# A nanobody against a DUF5611 domain protein: edits at the interface

## The target and its site

The target is a DUF5611 domain-containing protein from Thermoplasmatales; the chain used here may be one domain of it.

Target sequence: MVRDYPVKRNFKTDLETLLSKCRTYDPEANARDGHIFMSVPGLKRIEIYAEGKKIFVTTETDTGYREPEKTVKIYNALIEDLTGYSAKERKKMLTK

The binder is a nanobody of 123 residues, and both chains are numbered sequentially.

Starting design: QVQLQESGGGLVQAGSSLRLACAATGSSGPITSMGWYRQAPGKQRGMVAIITILLLAKYADSVKGRFTISRDNAKNTVYLQMNSLKPEDTATYYCHARERTTRYGYVSEPDYWGQGTQVTVSS

The two are predicted to dock like this:
Amino acid sequence: MVRDYPVKRNFKTDLETLLSKCRTYDPEANARDGHIFMSVPGLKRIEIYAEGKKIFVTTETDTGYREPEKTVKIYNALIEDLTGYSAKERKKMLTK
Amino acid sequence: QVQLQESGGGLVQAGSSLRLACAATGSSGPITSMGWYRQAPGKQRGMVAIITILLLAKYADSVKGRFTISRDNAKNTVYLQMNSLKPEDTATYYCHARERTTRYGYVSEPDYWGQGTQVTVSS
């Protein structure tokens, strides 16, 4: 699944900053060709890149993982760390 | 500069347990991950277990279910509980830490290695 997320004005989107934040979730997170590749419990593949003041995230679910509520918490924390917006703030942005 | 002090290695019989510890001192920023790698003679150094500052852990397949990594963030100390040891676990175990620092707005993530502690498992 591919999603895009806005990034707060004061948040840096350079590769090194993003990768450093990702490494607090997956110490084996790595970058190739400007894209970050990582995994967390429940998401066997996450690919992240930035363009402008947005990040673009592709995920592949680990369908054998049995604690999806933990996955959601970890993923939301990751996106908040990268963007500066909580899941609640992002939901408000999308509701009309 | 970060310095890593490992302890807890030794010679044990197969089926025994050991607990490794590694303390990090001298950091100027957070130690974002800590863990162990191991190297047996004639082999490449390979990951055993790593734990992040958020207490999220990864393990090599060969040690899952037998080894447990844990971390005390207040002490910058990581522990590896090694149960059901096998002769294949014989290696030098190296503590690894990654520091996150910021200079003039730029992020840097230097890696640090311990001197290694020997674990020998006899049959």
């Amino acid at each position: 699944m591919v999603r895009d997320y806005p990034v707060k004005r004061n948040f840096k989107t350079d590769l090194e900053t993003l990768l450093s934040k990702c490494r607090t979730y997956d110490p084996e997170a790595n970058a190739r060709d400007g894209h970050i590749f990582m995994s967390v419990p429940g998401l066997k593949r996450i690919e992240i890149y930035a363009e402008g003041k947005k990040i673009f995230v592709t995920t592949e679910t680990d369908t054998g993982y049995r604690e999806p509520e933990k996955t959601v918490k970890i993923y939301n924390a990751l996106i908040e760390d990268l963007t500066g917006y909580s899941a609640k703030e992002r939901k408000k942005m999308l509701t009309k | 500069q970060v310095q890593l002090q490992e302890s807890g290695g030794g010679l044990v019989q197969a089926g025994s347990s050991l607990r490794l510890a590694c303390a990090a001192t001298g950091s100027s920023g957070p130690i974002t991950s800590m863990g162990w790698y191991r190297q047996a003679p004639g082999k490449q150094r390979g990951m055993v277990a790593i734990i992040t500052i958020l207490l999220l852990a990864k393990y090599a397949d060969s040690v899952k279910g037998r080894f447990t990594i844990s971390r005390d963030n207040a002490k910058n100390t990581v522990y590896l509980q090694m149960n059901s040891l096998k002769p294949e676990d014989t290696a030098t175990y190296y503590c690894h830490a990654r520091e996150r620092t910021t200079r003039y707005g730029y992020v840097s993530e230097p890696d640090y290695w311990g001197q290694g502690t020997q674990v020998t498992v006899s049959s």

The site centers on a target helix carrying Ser20, Arg23, Thr24 and Tyr25, and continues into a loop with Asp26, Pro27 and Glu28. Ser39 lies on another loop and Ile74 on another helix. The surface mixes charge, small polar groups and a few greasy patches.

In the starting model, the binder's CDR2 covered Thr24, Tyr25 and Pro27 with Ile50, Thr52, Ile53, Leu54 and Leu56, while Lys58 paired with Asp26 and Glu28. Thr32 in CDR1 also touched Thr24. In CDR3, Arg98 reached Arg23 and Pro27, Arg100 hydrogen-bonded to Ser20, and Glu109 engaged Ser20 and Arg23.

The structures are models, and whether each edit helped, hurt or did nothing for binding was likewise judged by computation, not measured.

## I53N

The first variant replaced Ile53, in the binder's CDR2, with Asn. Outcome of I53N: predicted to stabilize the complex with the target, so it became the working design. Ile53 had packed against the target's Thr24, whereas Asn53 only grazed it. Nearby, the binder's Lys58 picked up a contact with Pro27. The greasy contact with Thr24 was probably worth little to begin with.

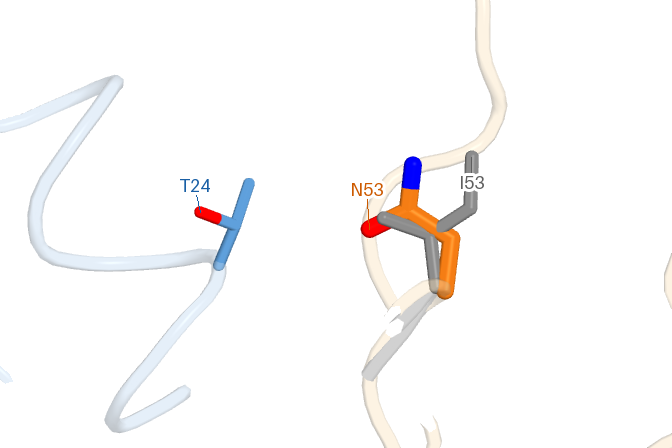
Close-up of I53N, with the old side chain in gray, the new one in orange and the target's Thr24 in blue. Throughout, dashed lines are the polar contacts of just the one model drawn; the discussion ignores those that don't recur across predictions.

## L56W

Here Leu56, also in CDR2, became Trp. L56W was predicted to be a heavy loss for binding, and the working design stood. Leu56 had nestled against the target's Tyr25 and Ile74. The model gave no dependable placement for Trp56, so its contacts cannot be read. Trp is much larger than Leu, and the likely problem was room.

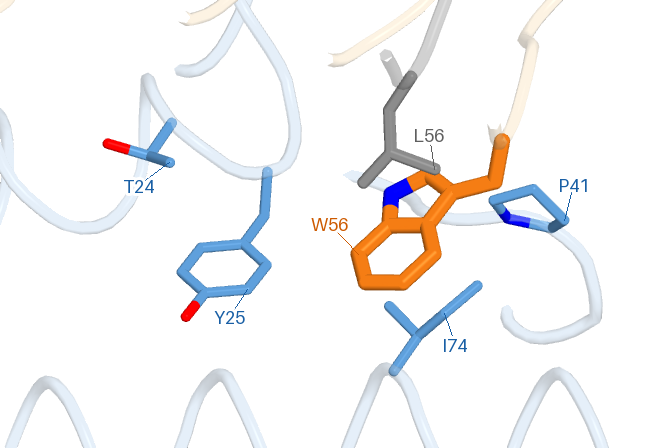
Close-up of L56W, with the target's Thr24, Tyr25, Pro41 and Ile74.

## T101L

This edit changed Thr101 in CDR3 to Leu. The way I see it, T101L was a predicted gain for binding, and it was carried forward alongside Asn53. Neither Thr101 nor Leu101 held a steady contact with the target, so the interface does not explain the improvement. An effect within the binder's own loop is possible, but nothing in the contacts shows one.

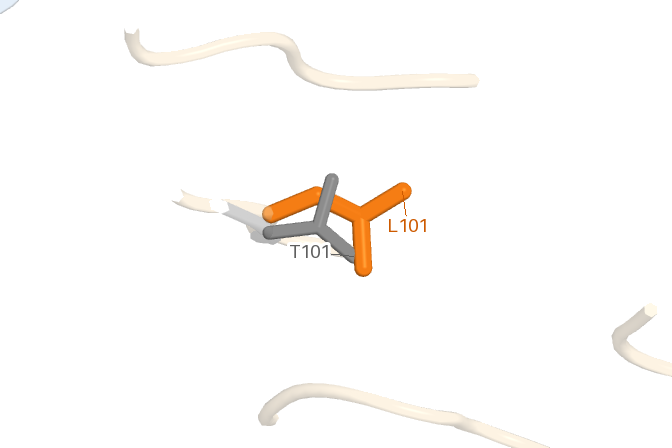
Close-up of T101L, where no target residue is close enough to be drawn.

## R100H

Next, Arg100 in CDR3 was exchanged for His. Outcome of R100H: predicted to destabilize the complex with the target, and by a wide margin, so the edit was dropped. The hydrogen bond to the target's Ser20 survived, and Lys58 even gained packing and a salt bridge with Glu28. The listed contacts therefore don't account for the drop. His is shorter than Arg and largely uncharged at neutral pH, which may be what mattered.

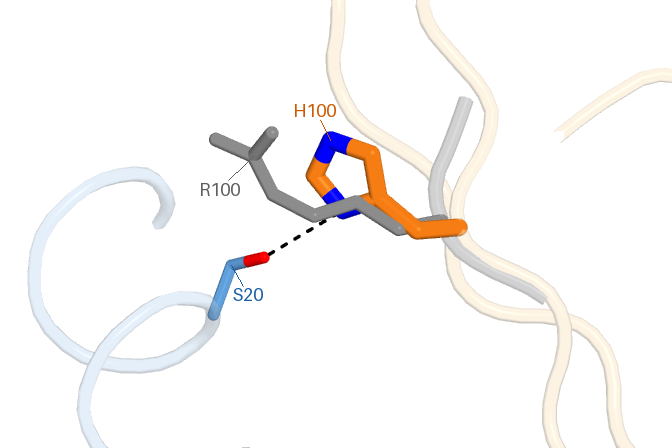
Close-up of R100H, with the target's Ser20.

## R98K

In this variant Arg98, at the start of CDR3, became Lys. R98K was a severe loss for binding, according to the prediction, and the working design was kept. Arg98 had lain against the target's Arg23 despite their like charges, and had hydrogen-bonded to the backbone of Pro27. Lys98 kept the awkward charge proximity but lost both the packing and the hydrogen bond. Positive charge alone was apparently not enough; the broader Arg head group seems to have been needed.

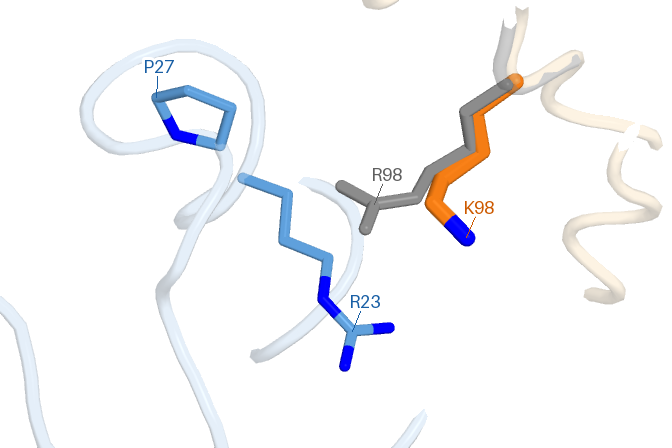
Close-up of R98K, with the target's Arg23 and Pro27.

## T52L

Thr52 in CDR2 was replaced by Leu. The way I see it, T52L was a large predicted loss for binding, and it went no further. Thr52 had hydrogen-bonded to the backbone of the target's Thr24 while packing on Thr24 and Pro27. Leu52 had no reliable modelled position. Leu cannot form a side-chain hydrogen bond and is bulkier than Thr, and either difference could have hurt.

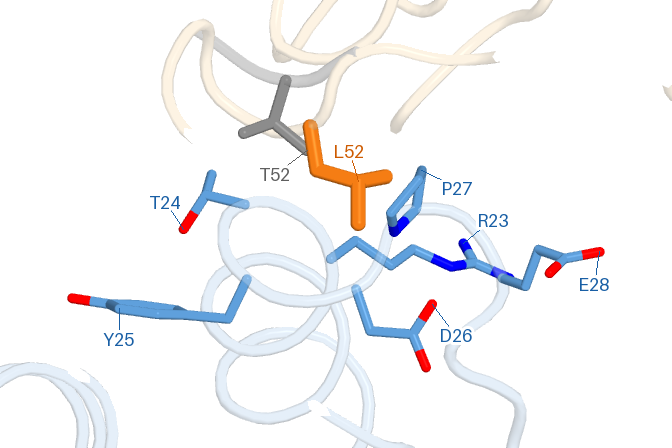
Close-up of T52L, with the variant laid onto the earlier design's pose and the target's Arg23, Thr24, Tyr25, Asp26, Pro27 and Glu28.

## N53D

Position 53 came up again, with the working design's Asn changed to Asp. Outcome of N53D: predicted to destabilize the complex with the target strongly, leaving Asn53 in place. Asn53 had only brushed Thr24, and the placement of Asp53 was too uncertain to interpret. Because Asn and Asp are nearly the same size, the added negative charge is the most plausible culprit.

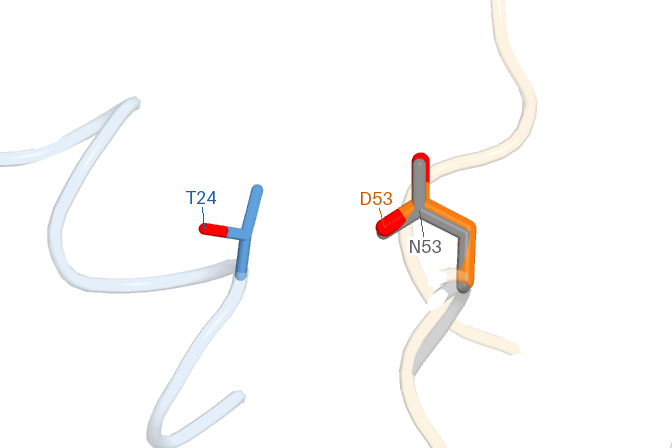
Close-up of N53D, with the target's Thr24.

## T32D

Thr32, the CDR1 residue resting on the target's Thr24, became Asp. T32D was a marked loss for binding in the computed comparison, and Thr32 was retained. Asp32 still packed on Thr24 and added a hydrogen bond to it. Meanwhile, the binder's Arg98 lost its hydrogen bond to the backbone of Pro27. A new negative charge may have disturbed that neighboring arrangement, at a higher price than one extra hydrogen bond could repay.

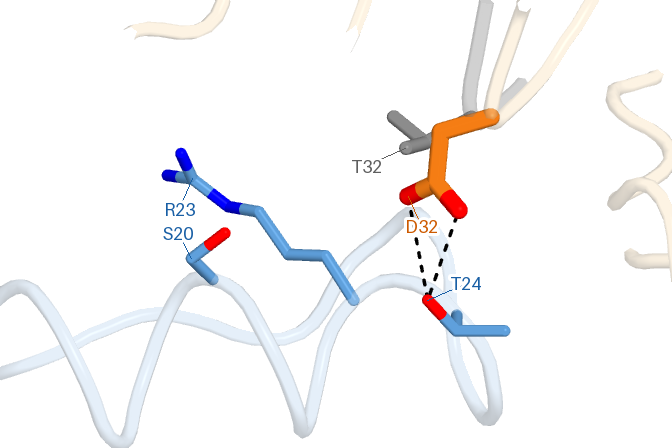
Close-up of T32D, with the target's Ser20, Arg23 and Thr24.

## L56R

A second variant at Leu56 introduced Arg. The way I see it, L56R was a predicted loss for binding, and a big one, so Leu56 stayed. On paper Arg56 did more: it packed on Tyr25, Pro41 and Ile74 and hydrogen-bonded to the backbone of Tyr25. Lys58 gained packing on Glu28, and Val107 on Thr17. Against that, Arg98 lost its hydrogen bond to Pro27's backbone, and Gly105 lost a backbone hydrogen bond to Lys12. A long, charged side chain probably suits this partly greasy patch poorly.

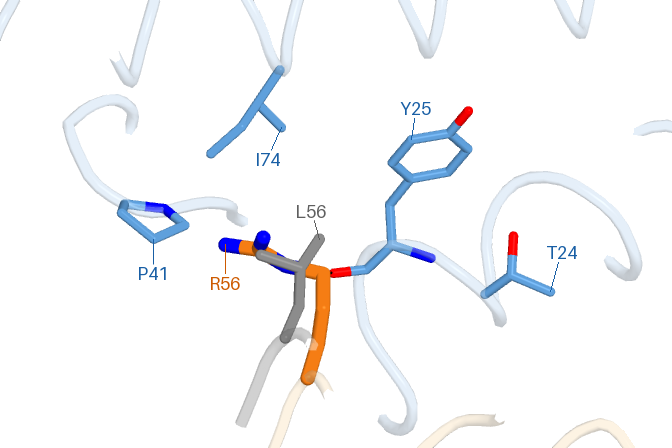
Close-up of L56R, with the target's Thr24, Tyr25, Pro41 and Ile74.

## R100Y

Arg100 was tested once more, this time as Tyr. Outcome of R100Y: predicted to destabilize the complex with the target badly, and the working design was unchanged. Tyr100 packed on Ser20 but no longer hydrogen-bonded to it. Glu109 also lost its hydrogen bond to Ser20, and Gly105 its backbone bond to Lys12, although Lys58 gained a salt bridge with Glu28. Like His, Tyr lacks Arg's full positive charge, a plausible common cause.

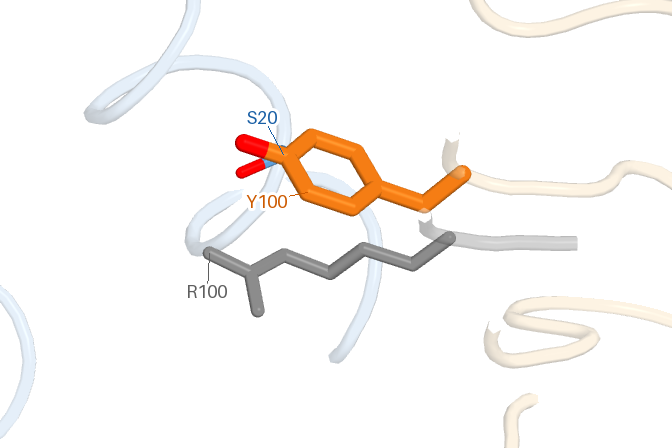
Close-up of R100Y, with the target's Ser20.

## V107Q

In CDR3, Val107 was changed to Gln. V107Q was a large loss for binding by prediction, and Val107 was kept. Val107 had made only light contact with the target's Glu16, Thr17 and Ser20. Gln107 packed on Ser20 and hydrogen-bonded to it, and Arg100 gained a hydrogen bond to Thr24, while Thr32 lost its packing there. The added contacts do not explain the decline; a longer, polar side chain may simply fit less well.

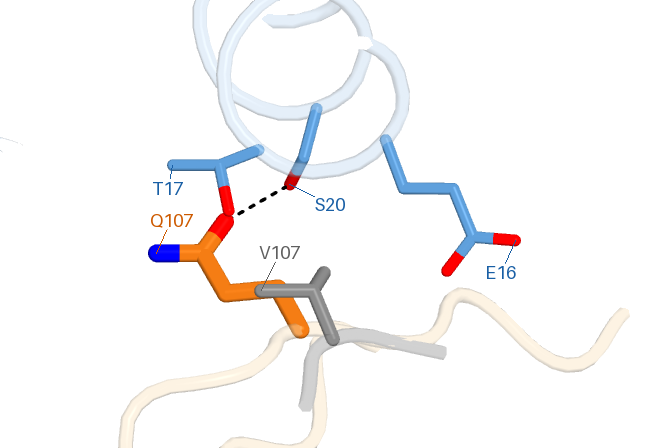
Close-up of V107Q, with the target's Glu16, Thr17 and Ser20.

## N53V

Asn53 was next replaced by Val. The way I see it, N53V was a predicted non-event for binding, so the working design carried on with Asn. Val53 packed on Thr24, where Asn53 had barely reached. That this bought nothing suggests again that greasy contact with Thr24 from this position adds little.

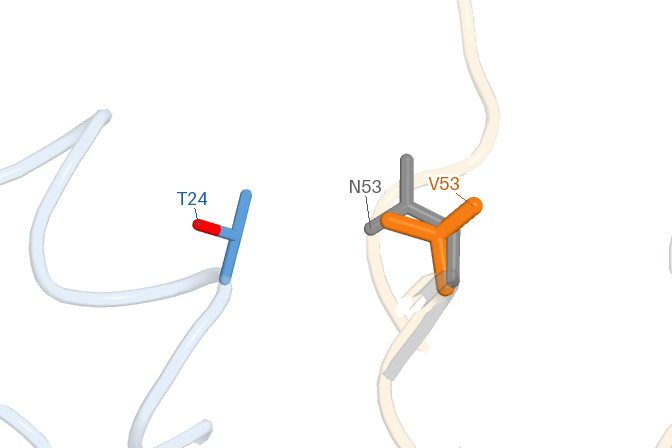
Close-up of N53V, with the target's Thr24.

## L54G

Leu54 in CDR2 was cut back to Gly. Outcome of L54G: predicted to destabilize the complex with the target greatly, and the edit was set aside. Leu54 had covered Thr24 and Tyr25. Gly54 was not placed reliably, but it has no side chain with which to replace that cover, and the loss of greasy surface is the simplest explanation.

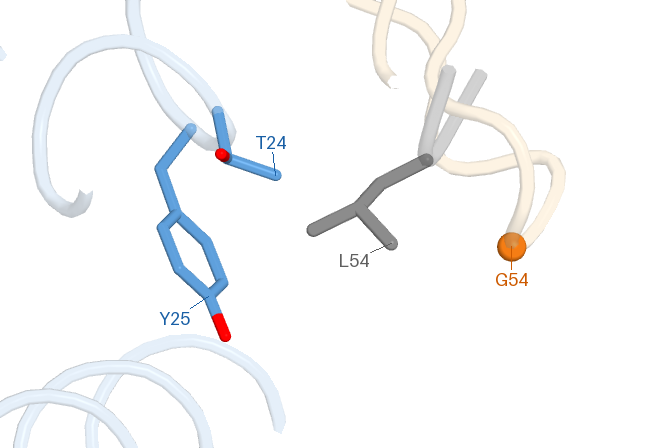
Close-up of L54G, with the target's Thr24 and Tyr25.

## K58F

Lys58, at the far end of CDR2, became Phe. K58F was expected to be a steep loss for binding, and Lys58 remained. Lys58 had formed a salt bridge with the target's Asp26, packed on it, and hydrogen-bonded to Ser39. The pose of Phe58 was not trustworthy, but an uncharged ring cannot pair with Asp26, which probably accounts for much of the damage.

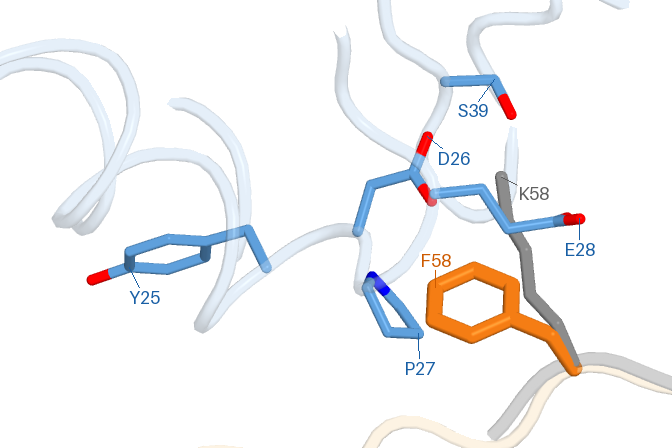
Close-up of K58F, with the variant laid onto the earlier design's pose and the target's Tyr25, Asp26, Pro27, Glu28 and Ser39.

## E109N

Late in CDR3, Glu109 was changed to Asn. The way I see it, E109N was a predicted gain for binding, and it joined Asn53 and Leu101 in the working design. Glu109 had paired with the target's Arg23 and hydrogen-bonded to Ser20; Asn109 kept only packing on Ser20. Thr52 lost its contacts with Thr24, as did Leu54. In return, Ser33 packed on Pro27, Lys58 gained a salt bridge with Glu28, and Arg100 packed on Lys21. These gains may have outweighed the lost salt bridge, though the contacts alone cannot settle it.

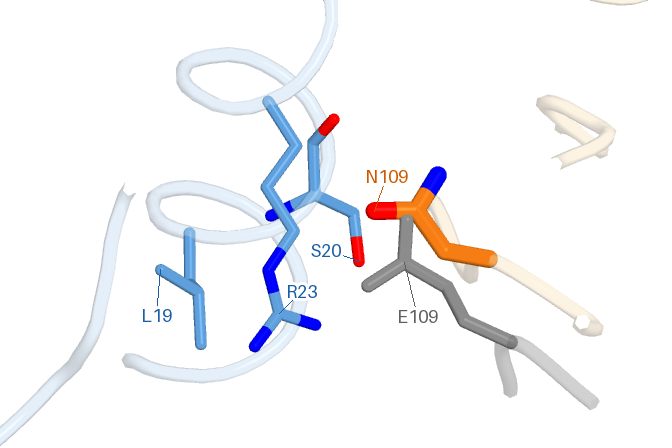
Close-up of E109N, with the target's Leu19, Ser20 and Arg23.

## S108R

Beside it, Ser108 was replaced by Arg. Outcome of S108R: predicted to leave the complex with the target essentially unchanged, so Ser108 was retained. Ser108 had hardly met Glu16 and Ser20, whereas Arg108 packed on Glu16 and formed a salt bridge with it. A salt bridge at an exposed edge often earns little, because both charges must give up water.

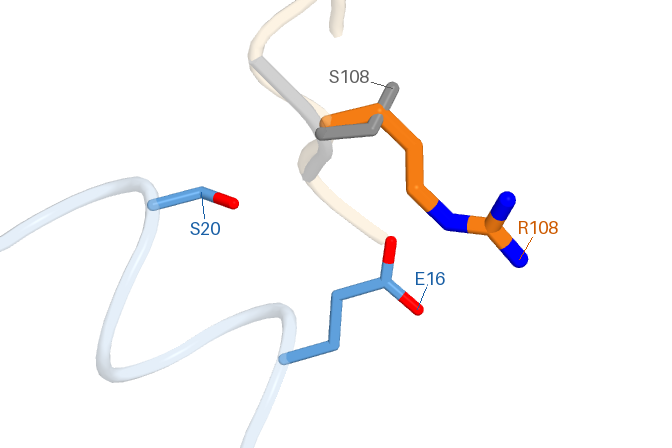
Close-up of S108R, with the target's Glu16 and Ser20.

## R103Y

Arg103, in the middle of CDR3, became Tyr. R103Y was binding-neutral as far as the prediction could tell, and Arg103 stayed. Neither side chain held a steady contact with the target, which fits the lack of effect.

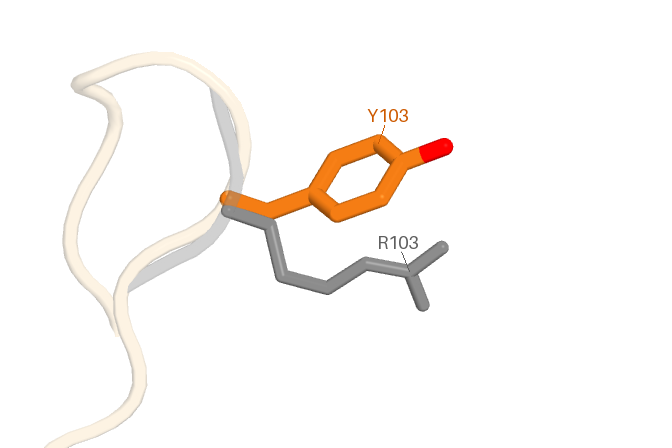
Close-up of R103Y, where no target residue is close enough to be drawn.

## G105N

Gly105 in CDR3 was changed to Asn. The way I see it, G105N was a predicted loss for binding, a large one, and it was not adopted. Gly105 had only skimmed Lys12 and Thr17. Asn105 packed on Lys12 and hydrogen-bonded to the backbone of Asn10, and Asn109 gained a hydrogen bond to Ser20's backbone. However, Tyr106 lost its packing on Asp14, and Val107 lost both its packing on Thr17 and its backbone hydrogen bond there. Adding a side chain where Gly had none probably displaced its neighbors.

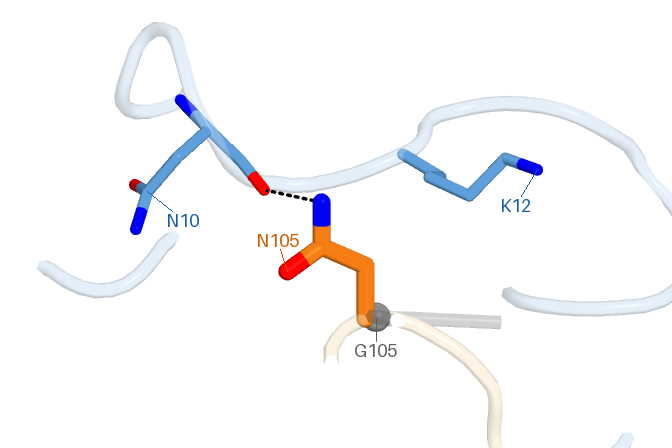
Close-up of G105N, with the target's Asn10 and Lys12.

## The final design

The best design overall was the one carrying I53N/T101L/E109N, predicted to bind far better than the start.

Final design: QVQLQESGGGLVQAGSSLRLACAATGSSGPITSMGWYRQAPGKQRGMVAIITNLLLAKYADSVKGRFTISRDNAKNTVYLQMNSLKPEDTATYYCHARERLTRYGYVSNPDYWGQGTQVTVSS

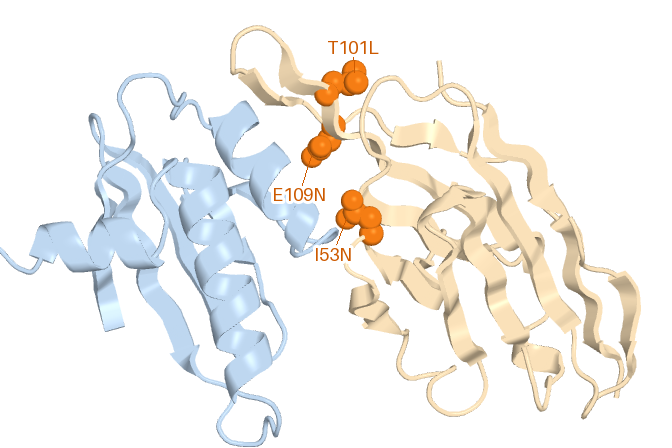
The whole final complex, with the target in pale blue, the binder in pale orange and the side chains that differ from the start as orange spheres.

## What this target wants from a binder

The predictions favor a CDR2 that offers modest greasy side chains to Tyr25, Pro41 and Ile74. Leu served at 54 and 56; removing it at 54, or substituting Trp or Arg at 56, was costly. Position 58 wants a positive charge facing Asp26 and Glu28. Thr looks best kept at 52, although its hydrogen bond to Thr24 was absent from the final model, so that bond may not be the reason.

Position 53 tolerates Asn or Val but not Asp, and filling the space over Thr24 brings no clear reward. Asp was also poor at 32, so new negative charge in this part of the binder is best avoided.

In CDR3, Arg is favored at 98, where Lys fell short, and at 100, where His and Tyr both failed; in the final model Arg100 pairs with Asp81. Gly105 and Val107 are best left alone, since new contacts there came with worse predictions. Asn is preferred to Glu at 109, despite the lost salt bridge with Arg23. Leu101 helped for reasons the interface does not reveal.

The broader lesson is that counting new contacts is a poor guide here: several variants gained hydrogen bonds or salt bridges and were still predicted to bind no better, or much worse.